Researcher: The target is a DUF3572 domain-containing protein from Hyphomicrobiales: MIRDREPPMSLEGAEQLAIKALAFLASEPEELGRFLALAGIGPETLRTAAADPGFLAAVLEYFLENEPLLLVLAARDNIRPTMFAAARFLLDREMSDGDHSA

The starting binder is an antibody Fv: VH: QVQLVQSGAEVKKPGASVKVSCKAFGYIFTDKFMHWVRQAPGQGLEWVGWIDPDSGETNYAQKFQGRVTMTRDTSISTAYMELSRLRSDDTAVYYCARFTYYTLALDIWGQGTMVTVSS VL: DIQMTQSPSSVSASVGDRVTIACRASESIEFFFNWYQQRPGKAPQLLIYAADRLQSGVPSRFSGSGSGTDFTLTINSLQPEDFATYYCQQNYEDPWTFGGGTKLEIK

Computed backbone of the complex, before any changes:
Amino acid sequence: MIRDREPPMSLEGAEQLAIKALAFLASEPEELGRFLALAGIGPETLRTAAADPGFLAAVLEYFLENEPLLLVLAARDNIRPTMFAAARFLLDREMSDGDHSA
Amino acid sequence: QVQLVQSGAEVKKPGASVKVSCKAFGYIFTDKFMHWVRQAPGQGLEWVGWIDPDSGETNYAQKFQGRVTMTRDTSISTAYMELSRLRSDDTAVYYCARFTYYTLALDIWGQGTMVTVSS
Amino acid sequence: DIQMTQSPSSVSASVGDRVTIACRASESIEFFFNWYQQRPGKAPQLLIYAADRLQSGVPSRFSGSGSGTDFTLTINSLQPEDFATYYCQQNYEDPWTFGGGTKLEIK
């Protein structure tokens, strides 16, 4: 699905979308387990990890590398799948641009 | 290895139709959208449209609306683009290219199919 | 439709040179911007996506920068295999549009 007529995504919007994706994973035990194994964290640290922008970017990347899963989430919540890629790119750029805040 | 292999060159007369095929190897065909892009001799790249191989849904550039039809056969991992009512300015190389949400770009391209329209 | 304007249309350079290619969008496209390389007689290949992210397998001598309307591709220490035509492209809205290309030739 190619982007059309979408407003510019804000950093806050990107974080909210990542949290929505995380909530979807939390409802899918096999996928959640697989994601946590790839991220190298245990389920006991999940709540504190959800406050970390780097963790939120990793959630989006998991979906972007699993396009069938991405399309299920996108269709269920009526969100364009391209918004998840845009959110990941924005989070990545903001983390990189933080090095220029001096 | 991921690759897209297209059908051979075509020579057509004005008013005819052409159907170009694009066979996918090395990935799950229905997982990724397929785009078509053309390049007239000595010119740049022009986007034609896309197909979702899973659902069959399509989206065409307005310029081609009504003349292009994109289809697929999932049993042989093959996408098709048919262009009708050909005219001389349709002479171009036609590429299929794979889209991924990971890049929002065309990461793998077919080798191209030359379509020549001449009287 | 968003127009993508590349400059220069061609550049002549030597192996080892640093080359910069510019691309301008007619309206803001944020970072929905890609670079492709097309060697003579070959299909285009993805070089850079999201303005500054290198595609897998692309040498680190390539870099991209920019956002909004002004984008730049830089090749540091030009190699013989880099003599090709480079196209910029926006995917901010349909239809996708490409720049007119920049042909990089050996001096």

What does the site look like?

Modeller: It is mostly helical. Numbering runs sequentially along each chain; H: and L: mark the binder's heavy and light chains, and target residues have no prefix. The heavy chain meets an acidic stretch, E61, E65 and E67, and its CDR-H3 loop also lies against L71, P81, T82 and A85. The light chain gathers around F89 and reaches the target's N-terminal segment. Every structure and outcome here expresses a computed view of the interface rather than a laboratory measurement. Each candidate is compared with the template, the best design so far.

Researcher: If the binder carried L:D52I and L:D94Y, would its predicted binding get stronger?

Modeller: No, it would weaken greatly. In the template, L:D52 forms a salt bridge with R93 and L:D94 rests against I2. The candidate cannot be placed on the target with confidence, so its contacts offer no explanation.

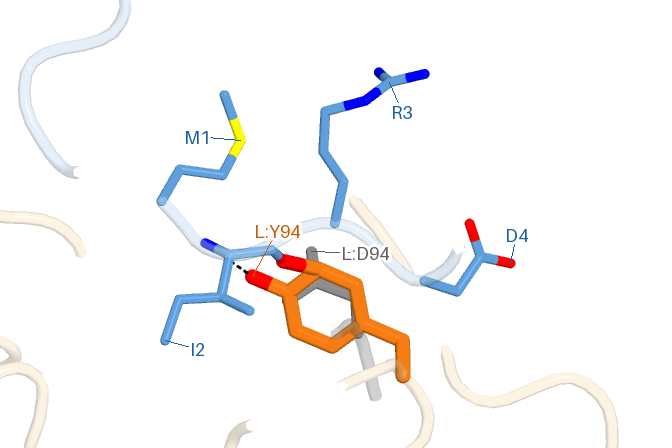
L:D94Y beside M1, I2, R3 and D4, with the old side chain gray, the new one orange and target residues blue. These views use one predicted model apiece and draw its polar contacts as dashes; the text follows the consensus of the predictions, so the two can differ.

Researcher: Assuming the H:Y102R and L:Y92D candidate were built, would it be expected to beat the template?

Modeller: Most likely, yes. H:Y102 hydrogen-bonds to E61, whereas arginine forms salt bridges with both E61 and E65, keeping L64 but leaving R88. L:Y92 only grazes R3 and E6, whereas aspartate pairs with R3. Better charge matching plausibly outweighs some lost packing on P8, L70 and A86. Both mutations enter the template.

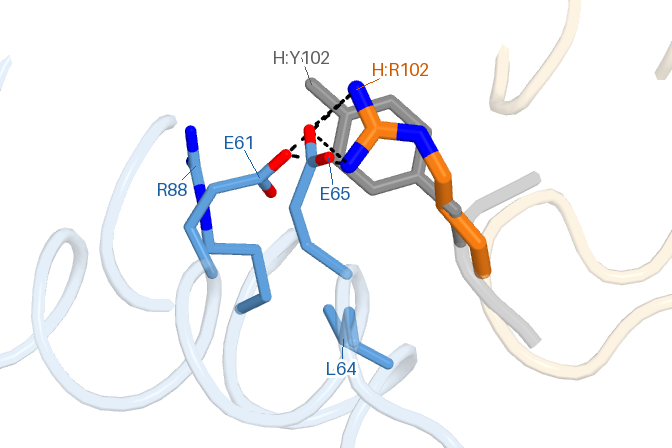
H:Y102R with target residues E61, L64, E65 and R88.

Researcher: Tell me whether H:R102K gains or loses predicted affinity.

Modeller: Neither; it is about unchanged. Lysine keeps both salt bridges while giving up the L64 contact, which suggests that positive charge matters most here. The template retains arginine.

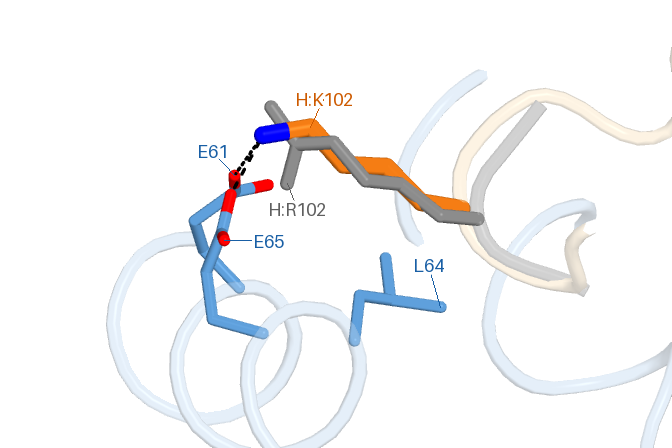
H:R102K with target residues E61, L64 and E65.

Researcher: Classify the modelled effect of H:F99Y on affinity: enhancing, neutral or detrimental?

Modeller: Neutral. Phenylalanine has no lasting contact with the target, and tyrosine merely brushes T82. Light-chain packing on P8 and A86 returns without evident benefit, so H:F99 stays.

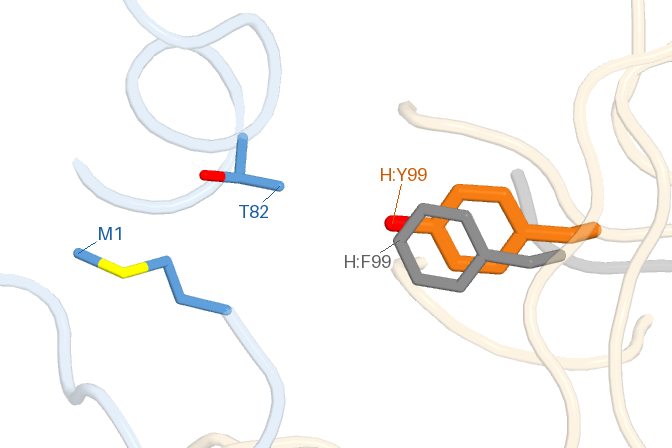
H:F99Y with target residues M1 and T82.

Researcher: Is the candidate with H:D52Y and L:F32Y predicted to be a poorer binder than the template?

Modeller: No, a far better one. H:D52 makes no steady contact, but tyrosine there reaches L71, offering a ring to a hydrophobic side chain. L:F32 only skims A86, while its replacement lies against R3. Elsewhere, L:E27 pairs with R5, L:F31 regains A86 and L:R53 hydrogen-bonds to the F89 backbone, although L:F31 and L:A50 let go of R93. The credit cannot be divided between the mutations, and both are carried forward.

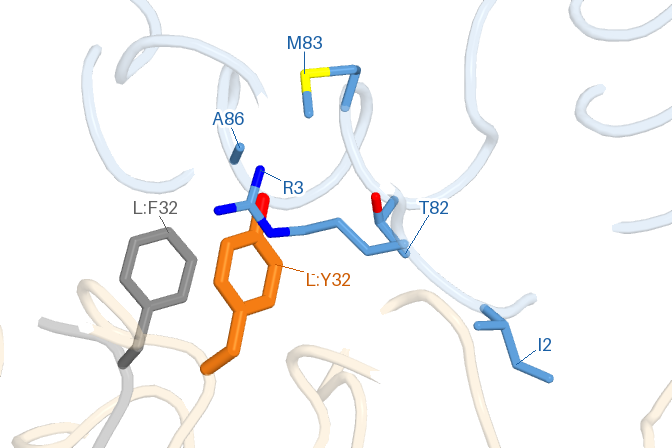
L:F32Y with target residues I2, R3, T82, M83 and A86.

Researcher: Is predicted binding better after H:T103L, or not?

Modeller: Better, yes. Threonine has no stable contact, and leucine only just reaches F89. Nearby, H:T100 gains a hydrogen bond to E67, so the benefit may come indirectly, through the shape of CDR-H3. H:L103 joins the template.

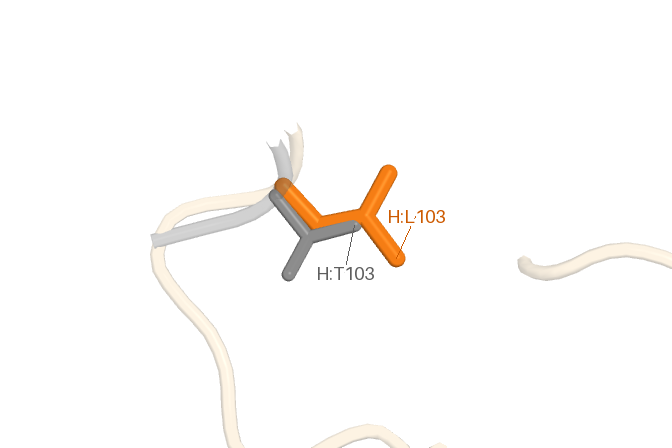
H:T103L, with no target residue close enough to be drawn.

Researcher: If the binder carried H:Y101W and L:D92G, would its modelled binding get stronger?

Modeller: No, it would weaken instead. Tryptophan keeps the tyrosine's contacts with E67, L71, P81 and T82 and adds I2. In this template, L:D92 forms salt bridges with R5 and R80, and glycine loses both, along with a backbone hydrogen bond to R80. The missing charge seems the likelier cause, though the mutations come together.

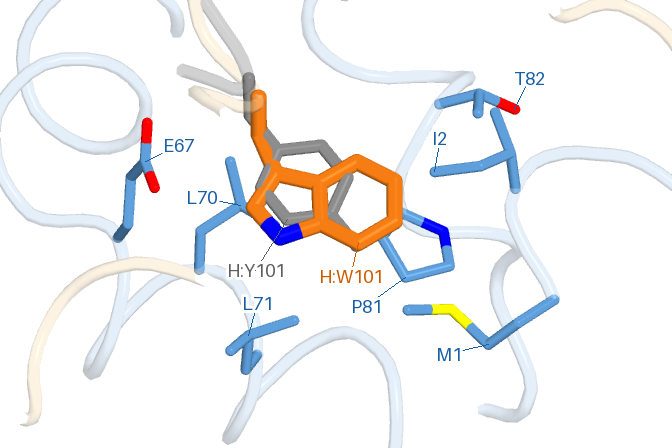
H:Y101W with target residues including I2, E67, L71, P81 and T82.

Researcher: Assuming a candidate with H:K32Y and H:R102N were built, would it be expected to outdo the template?

Modeller: Probably not; it would fall short. H:Y32 still touches E67 but cannot replace the lysine's salt bridge. H:N102 keeps L64 and hydrogen-bonds to R88, but the bridges to E61 and E65 disappear. Removing positive charge opposite this acidic stretch probably explains the loss.

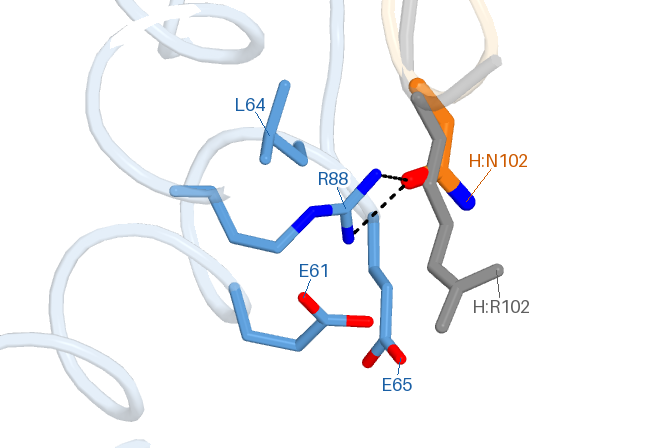
H:R102N with target residues E61, L64, E65 and R88.

Researcher: Tell me whether H:L104Y gains or loses computed affinity.

Modeller: It loses a great deal. Tyrosine sits against T82 and A85 as leucine does, but H:K32 loses its packing against E67, and H:Y101 against T82. The larger ring may crowd the site and displace other binder residues.

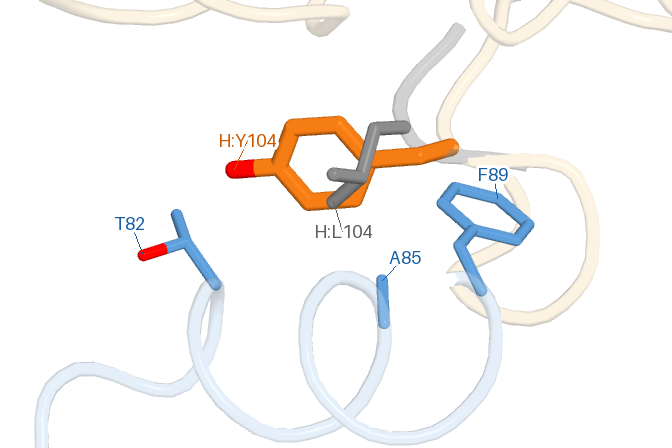
H:L104Y with target residues T82, A85 and F89.

Researcher: How would you classify the predicted effect of H:Y101H with L:F31S: enhancing, neutral or detrimental?

Modeller: Detrimental. Histidine keeps E67 and P81, even adding a hydrogen bond to E67, but loses L71 and T82. Serine gives up the hold of L:F31 on A86 and F89. Both shed aromatic packing, and new salt bridges from L:D92 and L:E93 to R3 apparently do not compensate.

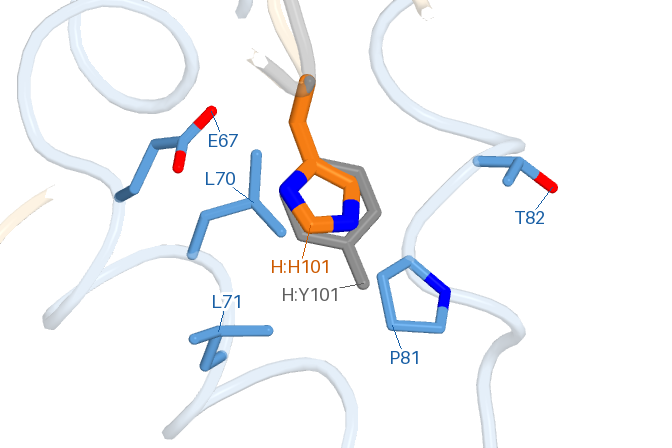
H:Y101H with target residues E67, L70, L71, P81 and T82.

Researcher: Is the H:F33A and L:Y49R candidate a poorer binder than the template in the predictions?

Modeller: Yes, far poorer. Alanine removes the faint contact of H:F33 with L71. The framework residue L:Y49 lies against F89, which arginine hardly reaches, and the bond between H:T100 and E67 also goes. Lost cover for F89, lost support for the heavy-chain loops, or both could be responsible.

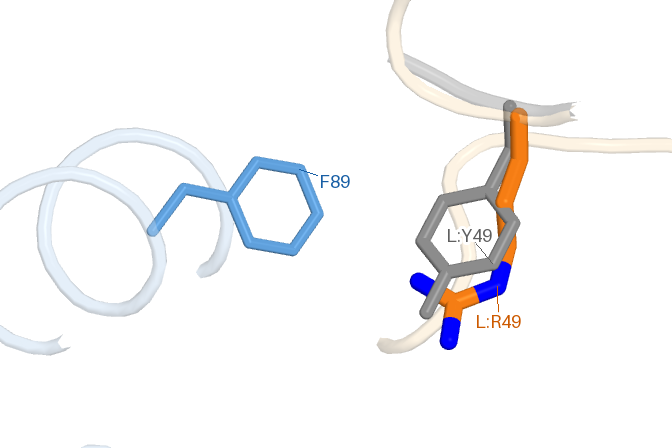
L:Y49R with target residue F89.

Researcher: Is modelled binding better after H:Y101V and L:E93D, or not?

Modeller: It is much worse. Valine holds on to E67 but not L71, P81 or T82. The shorter L:D93 touches R5 without the glutamate's salt bridge. H:L104 gains F89, but E67 loses its packing with H:K32 and its hydrogen bond with H:T100. Both replacements may simply lack the reach.

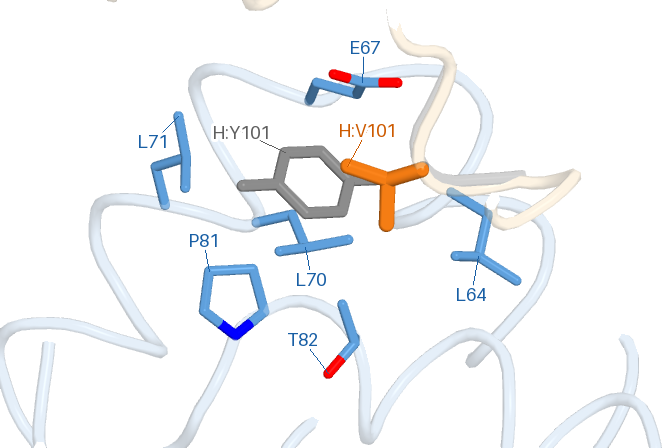
H:Y101V with target residues L64, E67, L70, L71, P81 and T82.

Researcher: If the binder carried L:Y49W, would its predicted binding get stronger?

Modeller: No, it would weaken. Tryptophan meets F89 as tyrosine does, but L:R53 no longer rests against that ring. The bulkier side chain may disturb how the neighbours share F89.

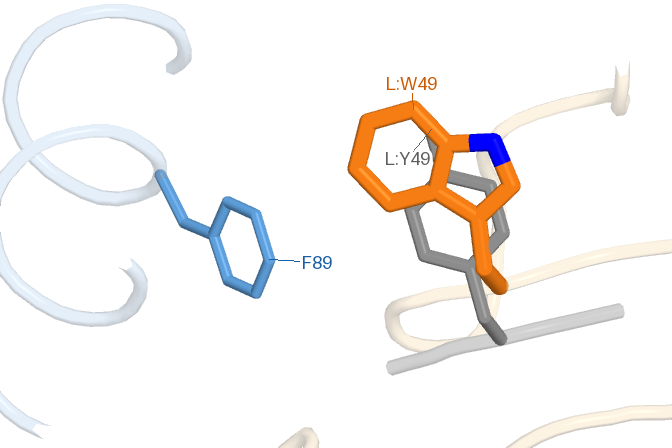
L:Y49W with target residue F89.

Researcher: Assuming H:L103Y and L:D92Q were built in, would you expect the candidate to beat the template?

Modeller: Probably not; it is predicted to fall short. H:Y103 loses the leucine's marginal contact with F89. L:Q92 keeps the backbone hydrogen bond to R80 but, being uncharged, forfeits the salt bridges with R5 and R80. The bond from H:T100 to E67 disappears too. Either mutation could contribute.

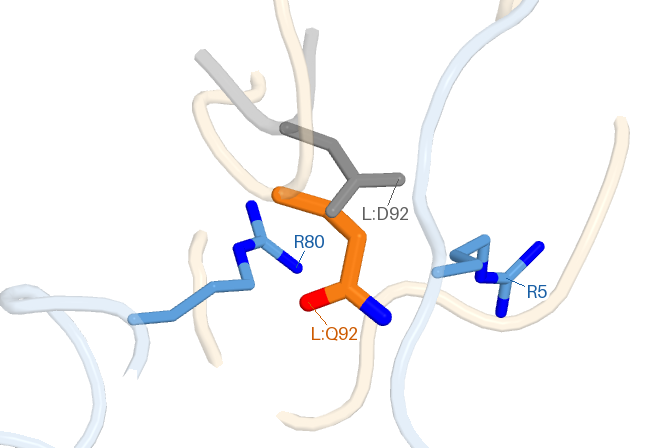
L:D92Q with target residues R5 and R80.

Researcher: Tell me whether H:F99R gains or loses predicted affinity.

Modeller: It loses heavily. Phenylalanine only grazes E67 in this template, arginine makes no steady contact, and H:T100 loses its bond to E67. Those contacts hardly explain so large a drop. Since tyrosine is tolerated in an earlier template, an aromatic ring here may support the loop.

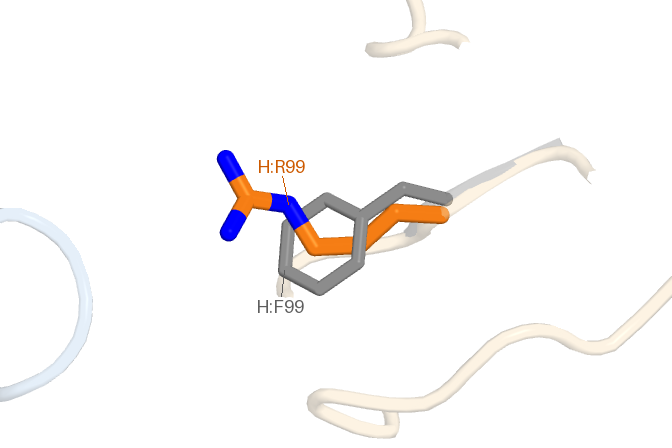
H:F99R, with no target residue near enough to be shown.

Researcher: Is the computed effect of H:L104S on affinity enhancing, neutral or detrimental?

Modeller: Detrimental. Leucine fits against T82 and A85, while serine scarcely reaches A85. Taken with the tyrosine result, this suggests a space suited to a medium-sized hydrophobic side chain.

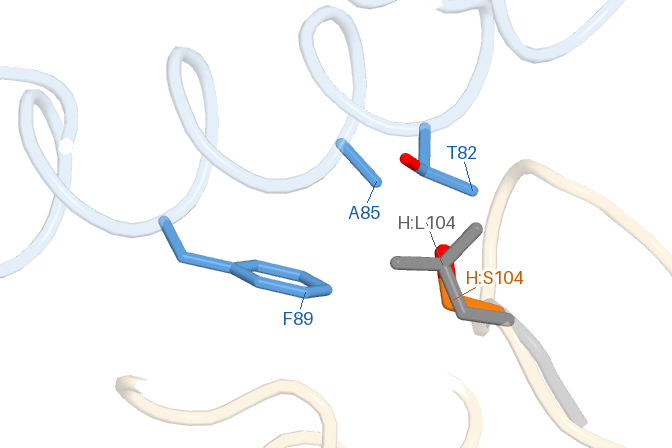
H:L104S with target residues T82, A85 and F89.

Researcher: Is the candidate with L:Y32R and L:D52S modelled as a poorer binder than the template?

Modeller: Yes, a poorer binder. Here L:Y32 lightly touches T82, M83 and A86, whereas arginine brings a positive charge close to R80. Serine removes the salt bridge between L:D52 and R93. Both changes seem ill suited to these basic target residues.

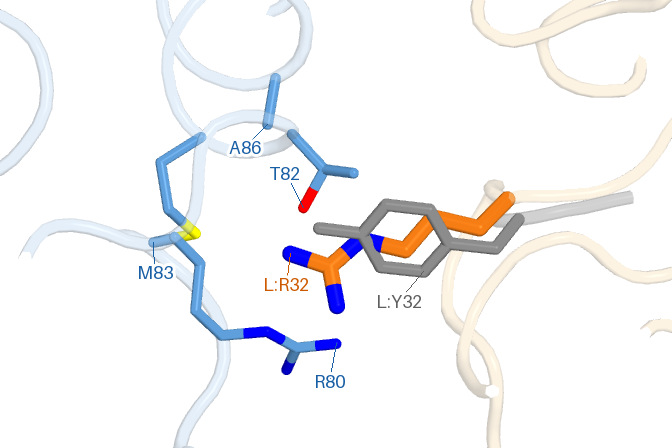
L:Y32R with target residues R80, T82, M83 and A86.

Researcher: Which design ranks best overall?

Modeller: The template carrying H:D52Y, H:Y102R, H:T103L, L:F32Y and L:Y92D. It is predicted to bind far better than the start, and its interface is modelled with confidence. Its sequence is: VH: QVQLVQSGAEVKKPGASVKVSCKAFGYIFTDKFMHWVRQAPGQGLEWVGWIYPDSGETNYAQKFQGRVTMTRDTSISTAYMELSRLRSDDTAVYYCARFTYRLLALDIWGQGTMVTVSS VL: DIQMTQSPSSVSASVGDRVTIACRASESIEFYFNWYQQRPGKAPQLLIYAADRLQSGVPSRFSGSGSGTDFTLTINSLQPEDFATYYCQQNDEDPWTFGGGTKLEIK

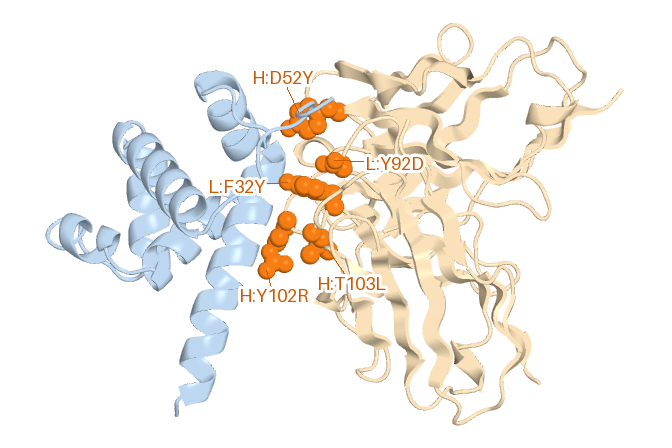
The whole final complex, with the target pale blue, the binder pale orange and side chains that differ from the start as orange spheres.

Researcher: What does this target want from a binder?

Modeller: The predictions favor complementary charge on each side of the site. The acidic stretch suits lysine at H:32, facing E67, and arginine or lysine at H:102, facing E61 and E65. The target's arginines suit light-chain acids: L:D92 for R5 and R80, L:E27 and L:E93 for R5, and L:D52 for R93.

They also favor well-fitted nonpolar packing: a large aromatic at H:101 across L71, P81 and T82, tyrosine at H:52 on L71, leucine at H:104 against T82 and A85, and L:F31 and L:Y49 around F89. Leucine at H:103 and an aromatic at H:99 seem to matter despite little direct contact. Many of the other preferences, including tyrosine at L:32, rest on paired mutations or contacts alone and are less certain.

The predictions argue against neutralizing the salt bridges, shrinking H:Y101, placing arginine at H:99, L:32 or L:49, enlarging L:Y49 to tryptophan, or replacing H:L104 with something much bulkier or small and polar.